Engineer: The target is the bacterial MazG nucleotide pyrophosphohydrolase, possibly just one domain: MISINSLQKEIHKNAVSHGWWDSKREFGTLIALCHSELSEALEENRKGIPINQTYYTESGKMEGVPSELADTVIRIMDICEYYGIDLEKVILEKHEYNKNREFKHGNKKF

The starting binder is a nanobody: QWQLVESGGGLVQAGGSLRLSCTASGFTRRIILMAWYRQTAGNEREWVAFILSGGLAVYAKSVKGRFTISRDNAKNTVYLQMNSLKPEDTAVYYCATILKGLSLFQKQFYWGQGTPVTVSS

Structure prediction before any mutation:
């Protein structure tokens, strides 16, 4: 079983091996690339293909909303590892906080 | 054969306005994101704003409220309306784009040649 922490390290190692970090990368660019993957997910949805469906090109490239969401997560994990962010720890802390919040939108605070 | 052609740069007094434009041509894939970057002497290029094909725009804090990015999808053209210019906005402004449908490791920015902007005090 692979943890988020282990996957983050493996993803970053692969990005380095493909030359992504051979030169300094500007943080805004890293974020813009994440946005581009999410925009591709919206365009896949506009095709009318079911949101949970993957499909493959003739070359074997995975496509569909799930593929674009996965690419986004891969990019986020790569960023986190580069900057020394323990994403698993941060997710668990945020999740615990969210479980203990008041009802949606803090209904006393509307 | 692809081109990103910036225009609209120049010399302007502080408090003034400029409108930059950038037209993309010759790309074989759709453009999913267009952006403006800038670079001052001795520094790395810095992100200014980007706009997605669906119209969502995101701005650097230093320009929010003063600069407006927009795009004309039919013309593959992105604009940067720069108002209330400050001497700190002096830089070479670069147009950049991300193409739709590239694989993870192939997806990258394609860069224009840049257009210089000088804001005098």
């Amino acid at each position: 079983m692979i943890s988020i922490n282990s996957l983050q390290k493996e993803i970053h190692k692969n990005a380095v091996s493909h030359g992504w970090w051979d030169s300094k990368r500007e943080f805004g660019t890293l974020i813009a690339l994440c946005h581009s993957e999410l925009s591709e997910a919206l365009e896949e949805n506009r095709k009318g293909i079911p949101i949970n469906q993957t499909y493959y090109t003739e070359s074997g490239k995975m496509e569909g909303v799930p593929s674009e969401l996965a690419d986004t997560v891969i990019r986020i994990m790569d960023i986190c590892e580069y900057y020394g962010i323990d994403l698993e720890k941060v997710i668990l802390e945020k999740h615990e906080y969210n479980k203990n919040r008041e009802f949606k939108h803090g209904n006393k605070k509307f | 054969q692809w081109q990103l052609v910036e225009s609209g740069g120049g010399l302007v007094q502080a408090g003034g306005s400029l409108r930059l434009s950038c037209t993309a041509s010759g790309f074989t894939r759709r453009i999913i994101l267009m952006a403006w970057y800038r670079q001052t002497a001795g520094n790395e290029r810095e992100w200014v704003a980007f706009i997605l094909s669906g119209g969502l725009a995101v701005y650097a804090k230093s320009v929010k409220g003063r600069f407006t990015i927009s795009r004309d999808n039919a013309k593959n053209t992105v604009y940067l309306q720069m108002n209330s210019l400050k001497p700190e906005d002096t830089a070479v402004y670069y147009c950049a784009t991300i193409l739709k449908g590239l694989s993870l490791f192939q997806k990258q920015f394609y860069w224009g040649q840049g257009t210089p902007v000088t804001v005098s005090s």

Where do they meet?

Analyst: On a mostly helical target surface, with a nonpolar stretch at Ala32 and Leu33, an aromatic corner at His18 and Trp20, and an acidic strip of Glu37, Glu40 and Glu43. All three CDR loops and some framework residues take part. Numbering runs sequentially along each chain, without an antibody scheme. Every structure and outcome here is computed, not measured.

Engineer: Call the best design so far the parent. One mutant has glycine in place of Ser53, which hydrogen-bonds to target Glu43, and valine in place of Phe105, which rests on target His18 and Trp20. Is the complex more or less stable?

Analyst: Less stable, by prediction, with no reliable binding pose. Losing either the hydroxyl or the ring could be responsible.

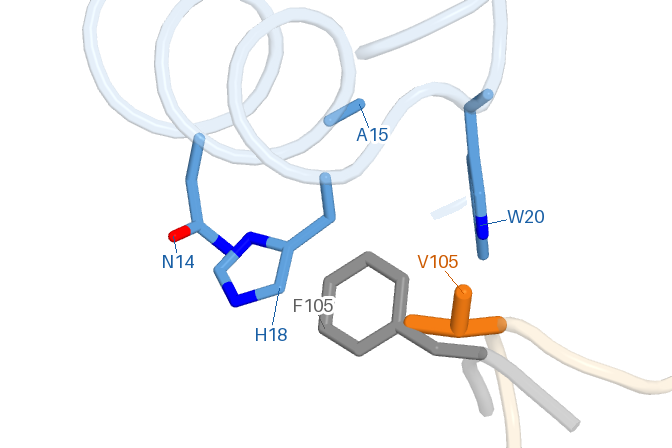
Valine in place of Phe105, with the old side chain gray, the new one orange, and target residues, including His18 and Trp20, blue. The close-ups each come from a single predicted structure, whose polar contacts are dashed; a bond that most other predictions lack is treated as absent in the text.

Engineer: Evaluate arginine in place of Lys100, with histidine in place of Phe105. The lysine forms a salt bridge with target Glu43 but lies near target Lys47.

Analyst: Predicted affinity decreases, and the binder's placement is uncertain. Arginine keeps the positive charge, while histidine is smaller and more polar than phenylalanine; their effects can't be separated.

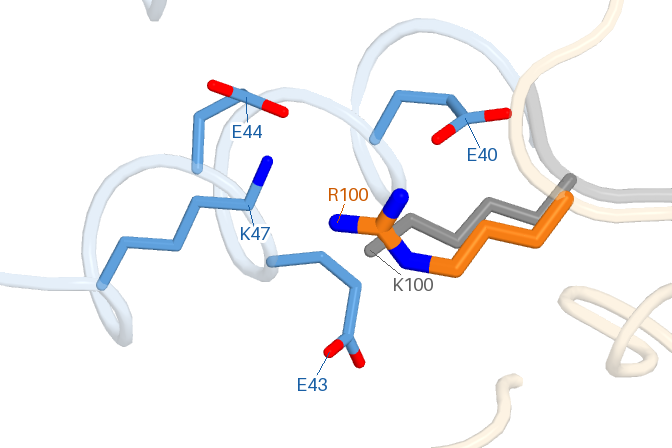
Arginine in place of Lys100, near target Glu40, Glu43, Glu44 and Lys47.

Engineer: The binder's Leu33, in CDR1, touches target Ala32. Does phenylalanine in its place make a better or worse binder?

Analyst: A worse one, as modelled. No dependable pose emerges, but the ring may be too bulky so near the helix.

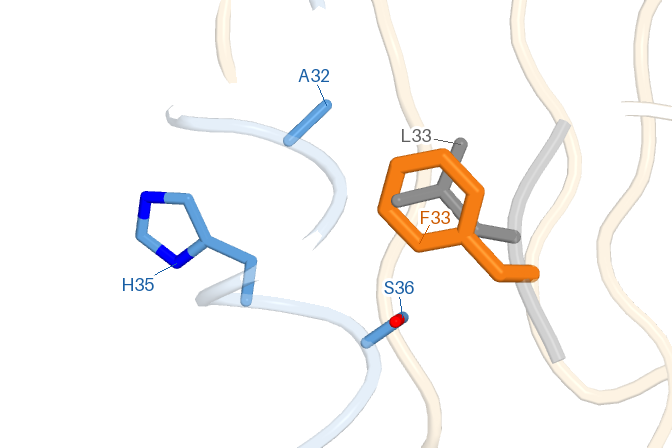
Phenylalanine in place of binder Leu33, near target Ala32, His35 and Ser36.

Engineer: Say whether leucine in place of Phe50 raises binding. That CDR2 ring lies against target Ala32 and His35.

Analyst: It doesn't; it lowers predicted binding and leaves the pose unresolved. This patch plausibly prefers a broad, flat ring to a branched chain.

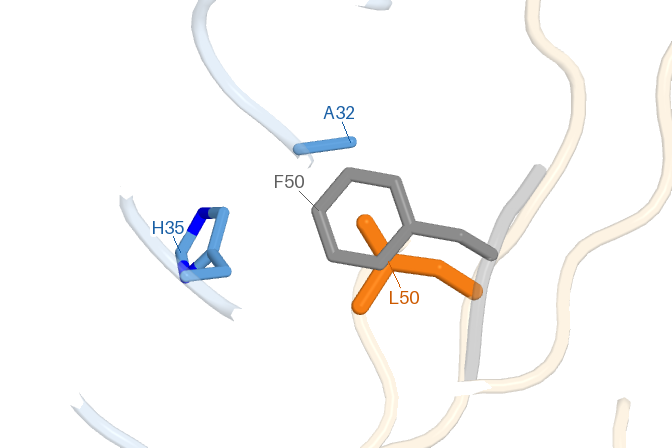
Leucine in place of Phe50, beside target Ala32 and His35.

Engineer: Take serine in place of Lys100 and alanine in place of Lys107. The first pairs with target Glu43; the second touches target Leu33 and bridges to Glu37 and Glu40. What happens to stability?

Analyst: It is expected to fall, and no trustworthy arrangement appears. Removing two positive charges facing an acidic strip probably costs too much attraction.

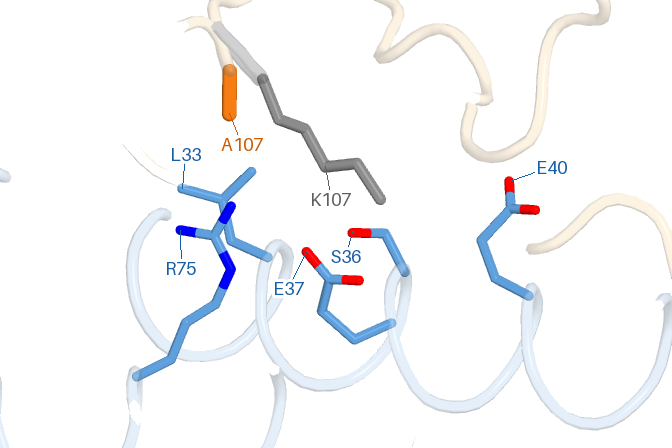
Alanine in place of Lys107, near target Leu33, Glu37 and Glu40.

Engineer: How does glycine in place of Leu102 affect affinity? This CDR3 leucine only grazes target Lys61.

Analyst: There is no discernible predicted effect, so the parent stays. Gly102 takes over Gly101's backbone hydrogen bond to target Lys61, and binder Leu104 gains contact with target Ile74. The side chain at 102 seems dispensable.

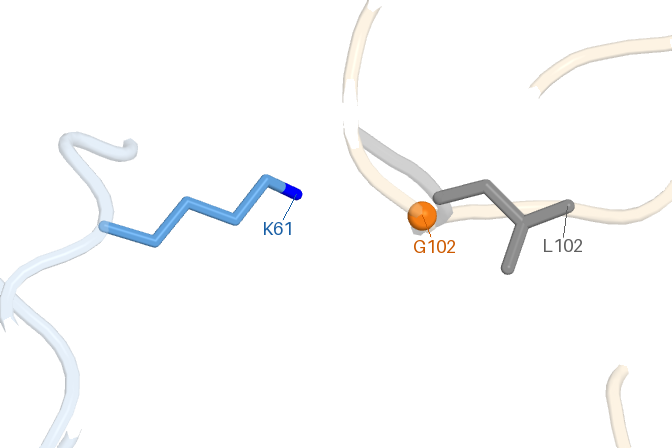
Glycine in place of Leu102, beside target Lys61.

Engineer: Consider serine in place of Lys100, by target Glu43 and Lys47, with tyrosine in place of Phe105, on target His18 and Trp20. Better binder or worse?

Analyst: Better, by prediction, and this becomes the parent. Tyr105 keeps the ring's contacts, adds target Asn14 and Ala15, and hydrogen-bonds to that asparagine. Ser100 just brushes target Glu40, shedding both a salt bridge and a like-charge neighbour, while binder Tyr37 loses its packing against target Thr29. Tyrosine's hydroxyl is an appealing explanation, but neither mutation is tested alone.

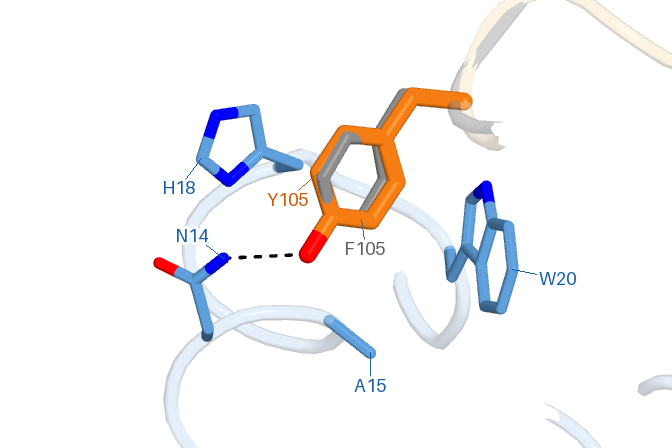
Tyrosine in place of Phe105, with target Asn14, Ala15, His18 and Trp20.

Engineer: Does aspartate in place of Gly101 raise binding? The glycine's backbone hydrogen-bonds to target Glu40 and Lys61.

Analyst: No, computed binding drops. Both bonds survive, but the new carboxylate sits near target Glu40 and Glu63, which suggests charge repulsion.

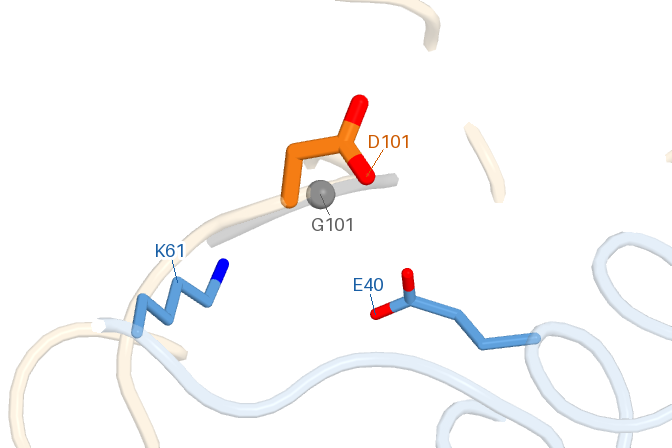
Aspartate in place of Gly101, near target Glu40 and Lys61.

Engineer: With tyrosine in place of Ile32, which leans on target Ser39 and Glu43 from CDR1, is the complex more or less stable?

Analyst: Far less stable in the prediction, with no credible pose. A long aromatic side chain may not fit where compact isoleucine meets the helix.

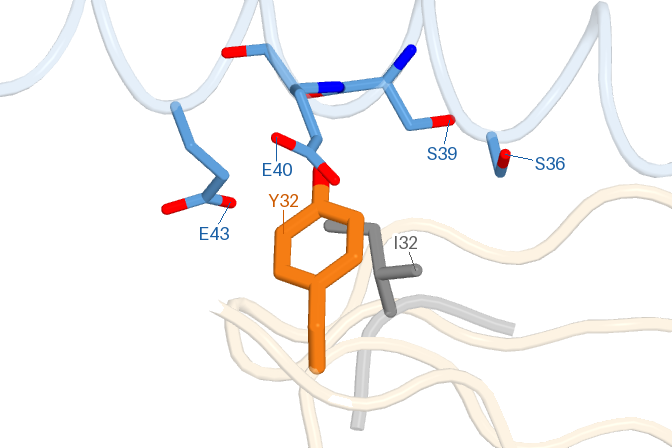
Tyrosine in place of Ile32, near target Ser36, Ser39, Glu40 and Glu43.

Engineer: Evaluate that same tyrosine in place of Ile32 together with aspartate in place of Leu104. The leucine nestles among target Trp20, Asp71, Ile74 and Arg75, its backbone bonding to the arginine.

Analyst: Modelled affinity decreases sharply, again without a settled pose. A carboxylate seems ill suited to that partly greasy pocket, but the tyrosine alone already causes a large loss, so aspartate's share is unknown.

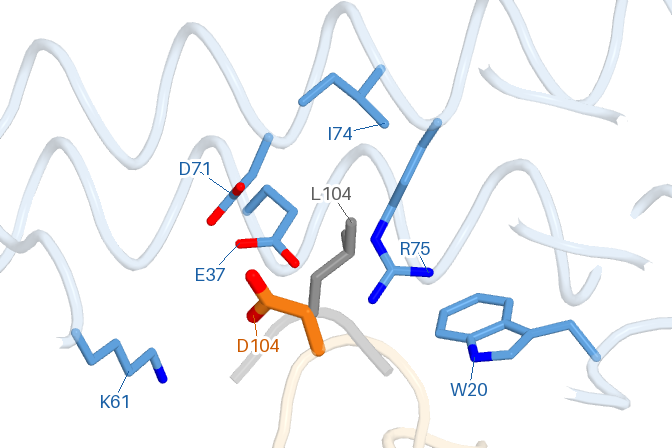
Aspartate in place of Leu104, among target Trp20, Asp71, Ile74 and Arg75.

Engineer: Is the binder better or worse with asparagine in place of Arg30 and histidine in place of Ile98? In this parent, Arg30 skims target Glu43, and Ile98 sits against target Leu33 and Ser36.

Analyst: Much worse, as predicted, and the contacts can't be read reliably. A polar ring may disrupt the nonpolar packing at 98, though the asparagine could contribute.

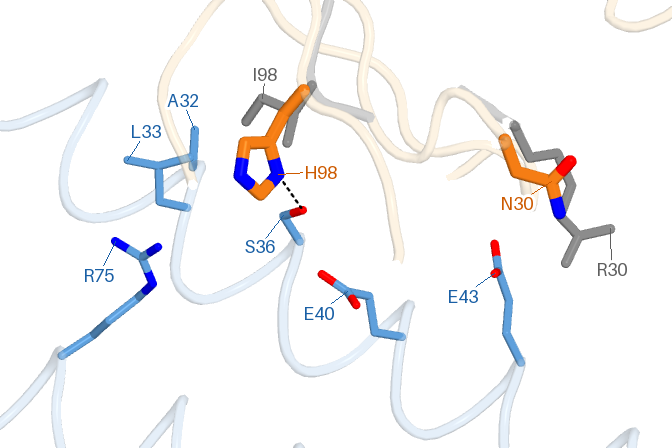
Histidine in place of Ile98 and asparagine in place of Arg30, with target Leu33, Ser36 and Glu43.

Engineer: Say whether binding rises with histidine in place of Ile32, against target Ser39 and Glu43, and leucine in place of Tyr105, which fills the aromatic corner and bonds to target Asn14.

Analyst: It doesn't; predicted binding falls steeply, with no clear docking geometry. This mutant puts another ring at 32 and removes both ring and hydroxyl at 105. Either might hurt.

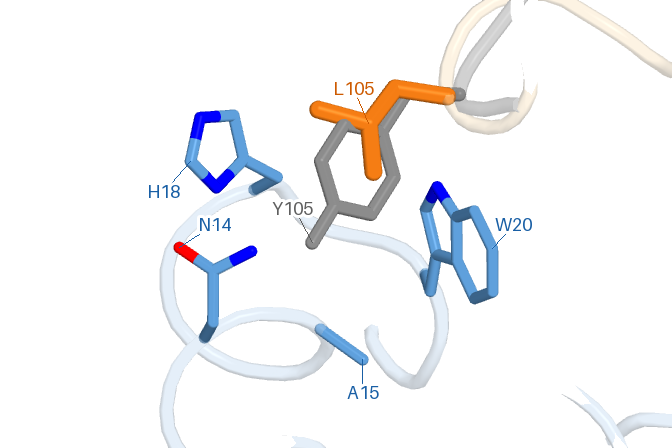
Leucine in place of Tyr105, near target Asn14, Ala15, His18 and Trp20.

Engineer: Lys107 touches target Leu33 and pairs with target Glu37 and Glu40. Is the complex more or less stable with leucine in its place?

Analyst: Less stable, as computed. Leucine keeps the nonpolar contact but loses both salt bridges. Binder Ile32 shifts from target Ser39 and Glu43 to Ser36, and binder Gly101 loses its bond to target Glu40, which now pairs with binder Arg30. The charge at 107 appears to help align the interface.

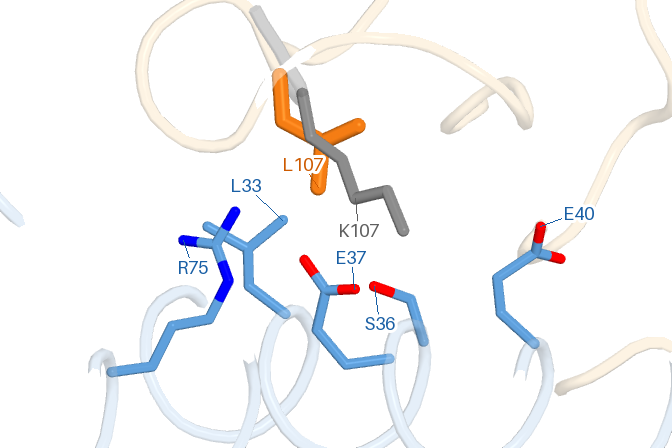
Leucine in place of Lys107, near target Leu33, Glu37 and Glu40.

Engineer: Evaluate isoleucine in place of Leu104, in the pocket by target Trp20, plus leucine in place of Phe109, which covers target Thr29 and Ala32.

Analyst: Expected affinity is about the same, and neither is kept. Ile104 loses target Trp20 but holds the rest of the pocket, Leu109 retains only target Thr29, and binder Lys107 gains a hydrogen bond to target Ser36. Similar hydrophobic residues seem tolerated, at least together.

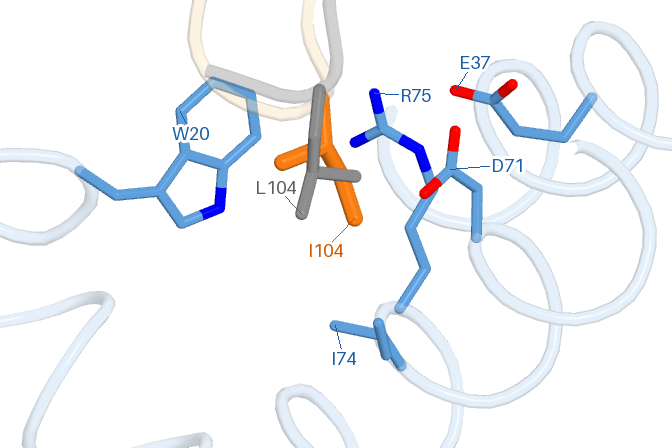
Isoleucine in place of Leu104, among target Trp20, Asp71, Ile74 and Arg75.

Engineer: Does proline in place of Arg30, which hardly reaches target Glu43, make a better or worse binder?

Analyst: Neither; the prediction is comparable, and the parent stays. Proline makes no lasting target contact, suggesting that the arginine adds little.

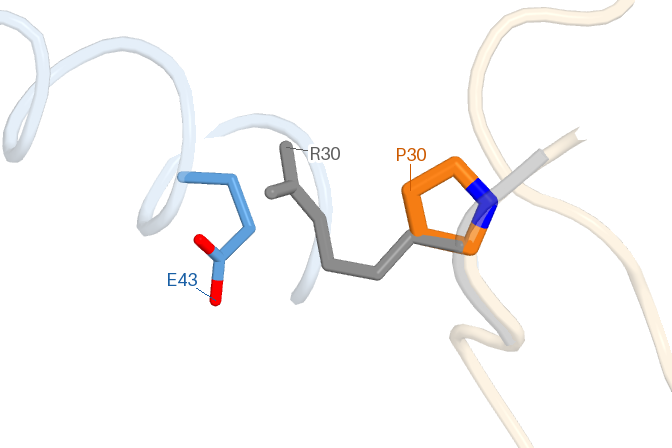
Proline in place of Arg30, with target Glu43.

Engineer: Does binding rise with tyrosine in place of Phe50 and valine in place of Leu52? The first contacts target Ala32 and His35, the second target His35 and Ser39.

Analyst: It does in the prediction, and both carry forward. Tyr50 preserves the packing and hydrogen-bonds to target His35, while Val52 touches target Ser39. Binder Trp47 gains a backbone hydrogen bond to target Glu26, and binder Ser53 a hydrogen bond to target Ser39. The added hydroxyl and smaller neighbour may seat CDR2 better, but the credit belongs to the pair.

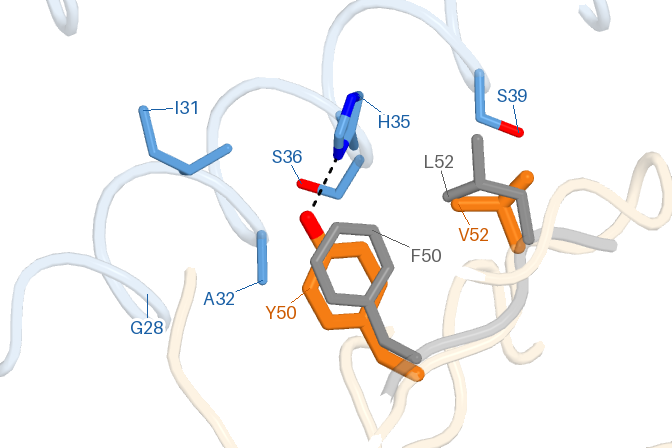
Tyrosine in place of Phe50 and valine in place of Leu52, near target Ala32, His35 and Ser39.

Engineer: Take asparagine in place of Ile98, against target Leu33 and Ser36, and threonine in place of Ser103, in faint contact with target Lys61. More stable or less?

Analyst: Far less stable, as modelled. Asn98 trades its packing for a hydrogen bond to target Ser36, and Thr103 settles against target Lys61. Despite some new contacts elsewhere, binder Ile32 slips off target Ser39 and Glu43, and binder Leu104 loses its backbone bond to target Arg75. Both mutants with a polar residue at 98 fare badly, suggesting a need for hydrophobic packing, though neither isolates it.

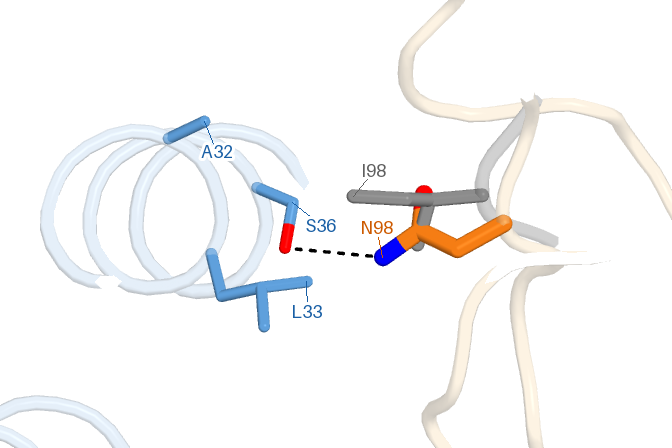
Asparagine in place of Ile98, near target Ala32, Leu33 and Ser36.

Engineer: Evaluate proline in place of Leu99, a CDR3 residue that only brushes target Glu40.

Analyst: Predicted affinity increases, making this the parent. Proline touches that glutamate just as lightly. Binder Leu33 gains target Ser36 as binder Ile98 loses it, and binder Phe109 loses target Ala32. These contacts don't explain the gain; proline may stiffen the loop in a useful shape.

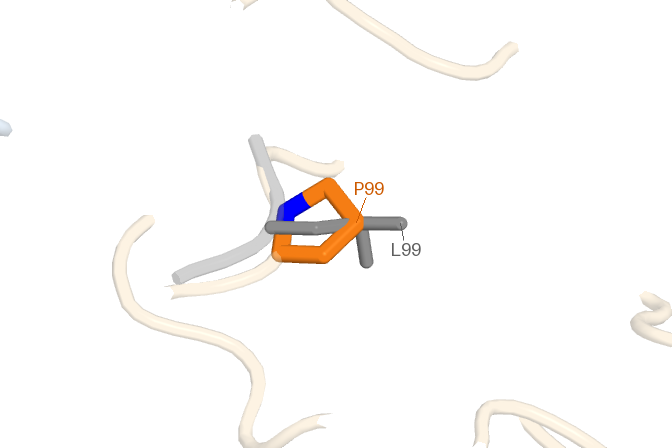
Proline in place of Leu99, with no target residue close enough to draw.

Engineer: Which design ranks best overall?

Analyst: The one carrying Tyr50, Val52, Pro99, Ser100 and Tyr105: QWQLVESGGGLVQAGGSLRLSCTASGFTRRIILMAWYRQTAGNEREWVAYIVSGGLAVYAKSVKGRFTISRDNAKNTVYLQMNSLKPEDTAVYYCATIPSGLSLYQKQFYWGQGTPVTVSS

It is predicted to bind far better than the starting design, with moderate confidence in the interface.

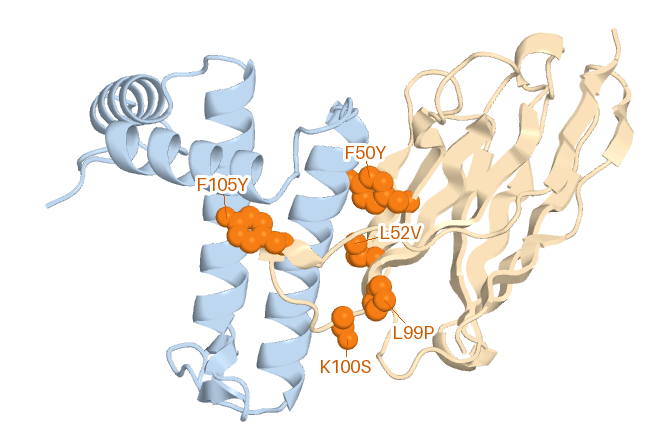
The whole final complex, with the target pale blue, the binder pale orange and side chains that differ from the start as orange spheres.

Engineer: What does this target want from a binder?

Analyst: The predictions favor rings that can also hydrogen-bond: Tyr50 against target His35, and Tyr105 reaching target Asn14 from the aromatic corner. Their gains come alongside Val52 and Ser100, respectively. They also favor a positive charge at binder position 107, facing target Glu37 and Glu40, aliphatic side chains at binder positions 32, 33 and 98 along the helix, another at 104 in the pocket, and proline at 99. The binder's side chains at 30 and 102 appear to matter little.

The mutations to avoid, by prediction, put large rings at 32 or 33 or an acid at 101, or remove the ring at 50 or the charge at 107. Polar residues at 98 and smaller ones at 105 also look unfavorable, though that evidence comes only from paired mutations.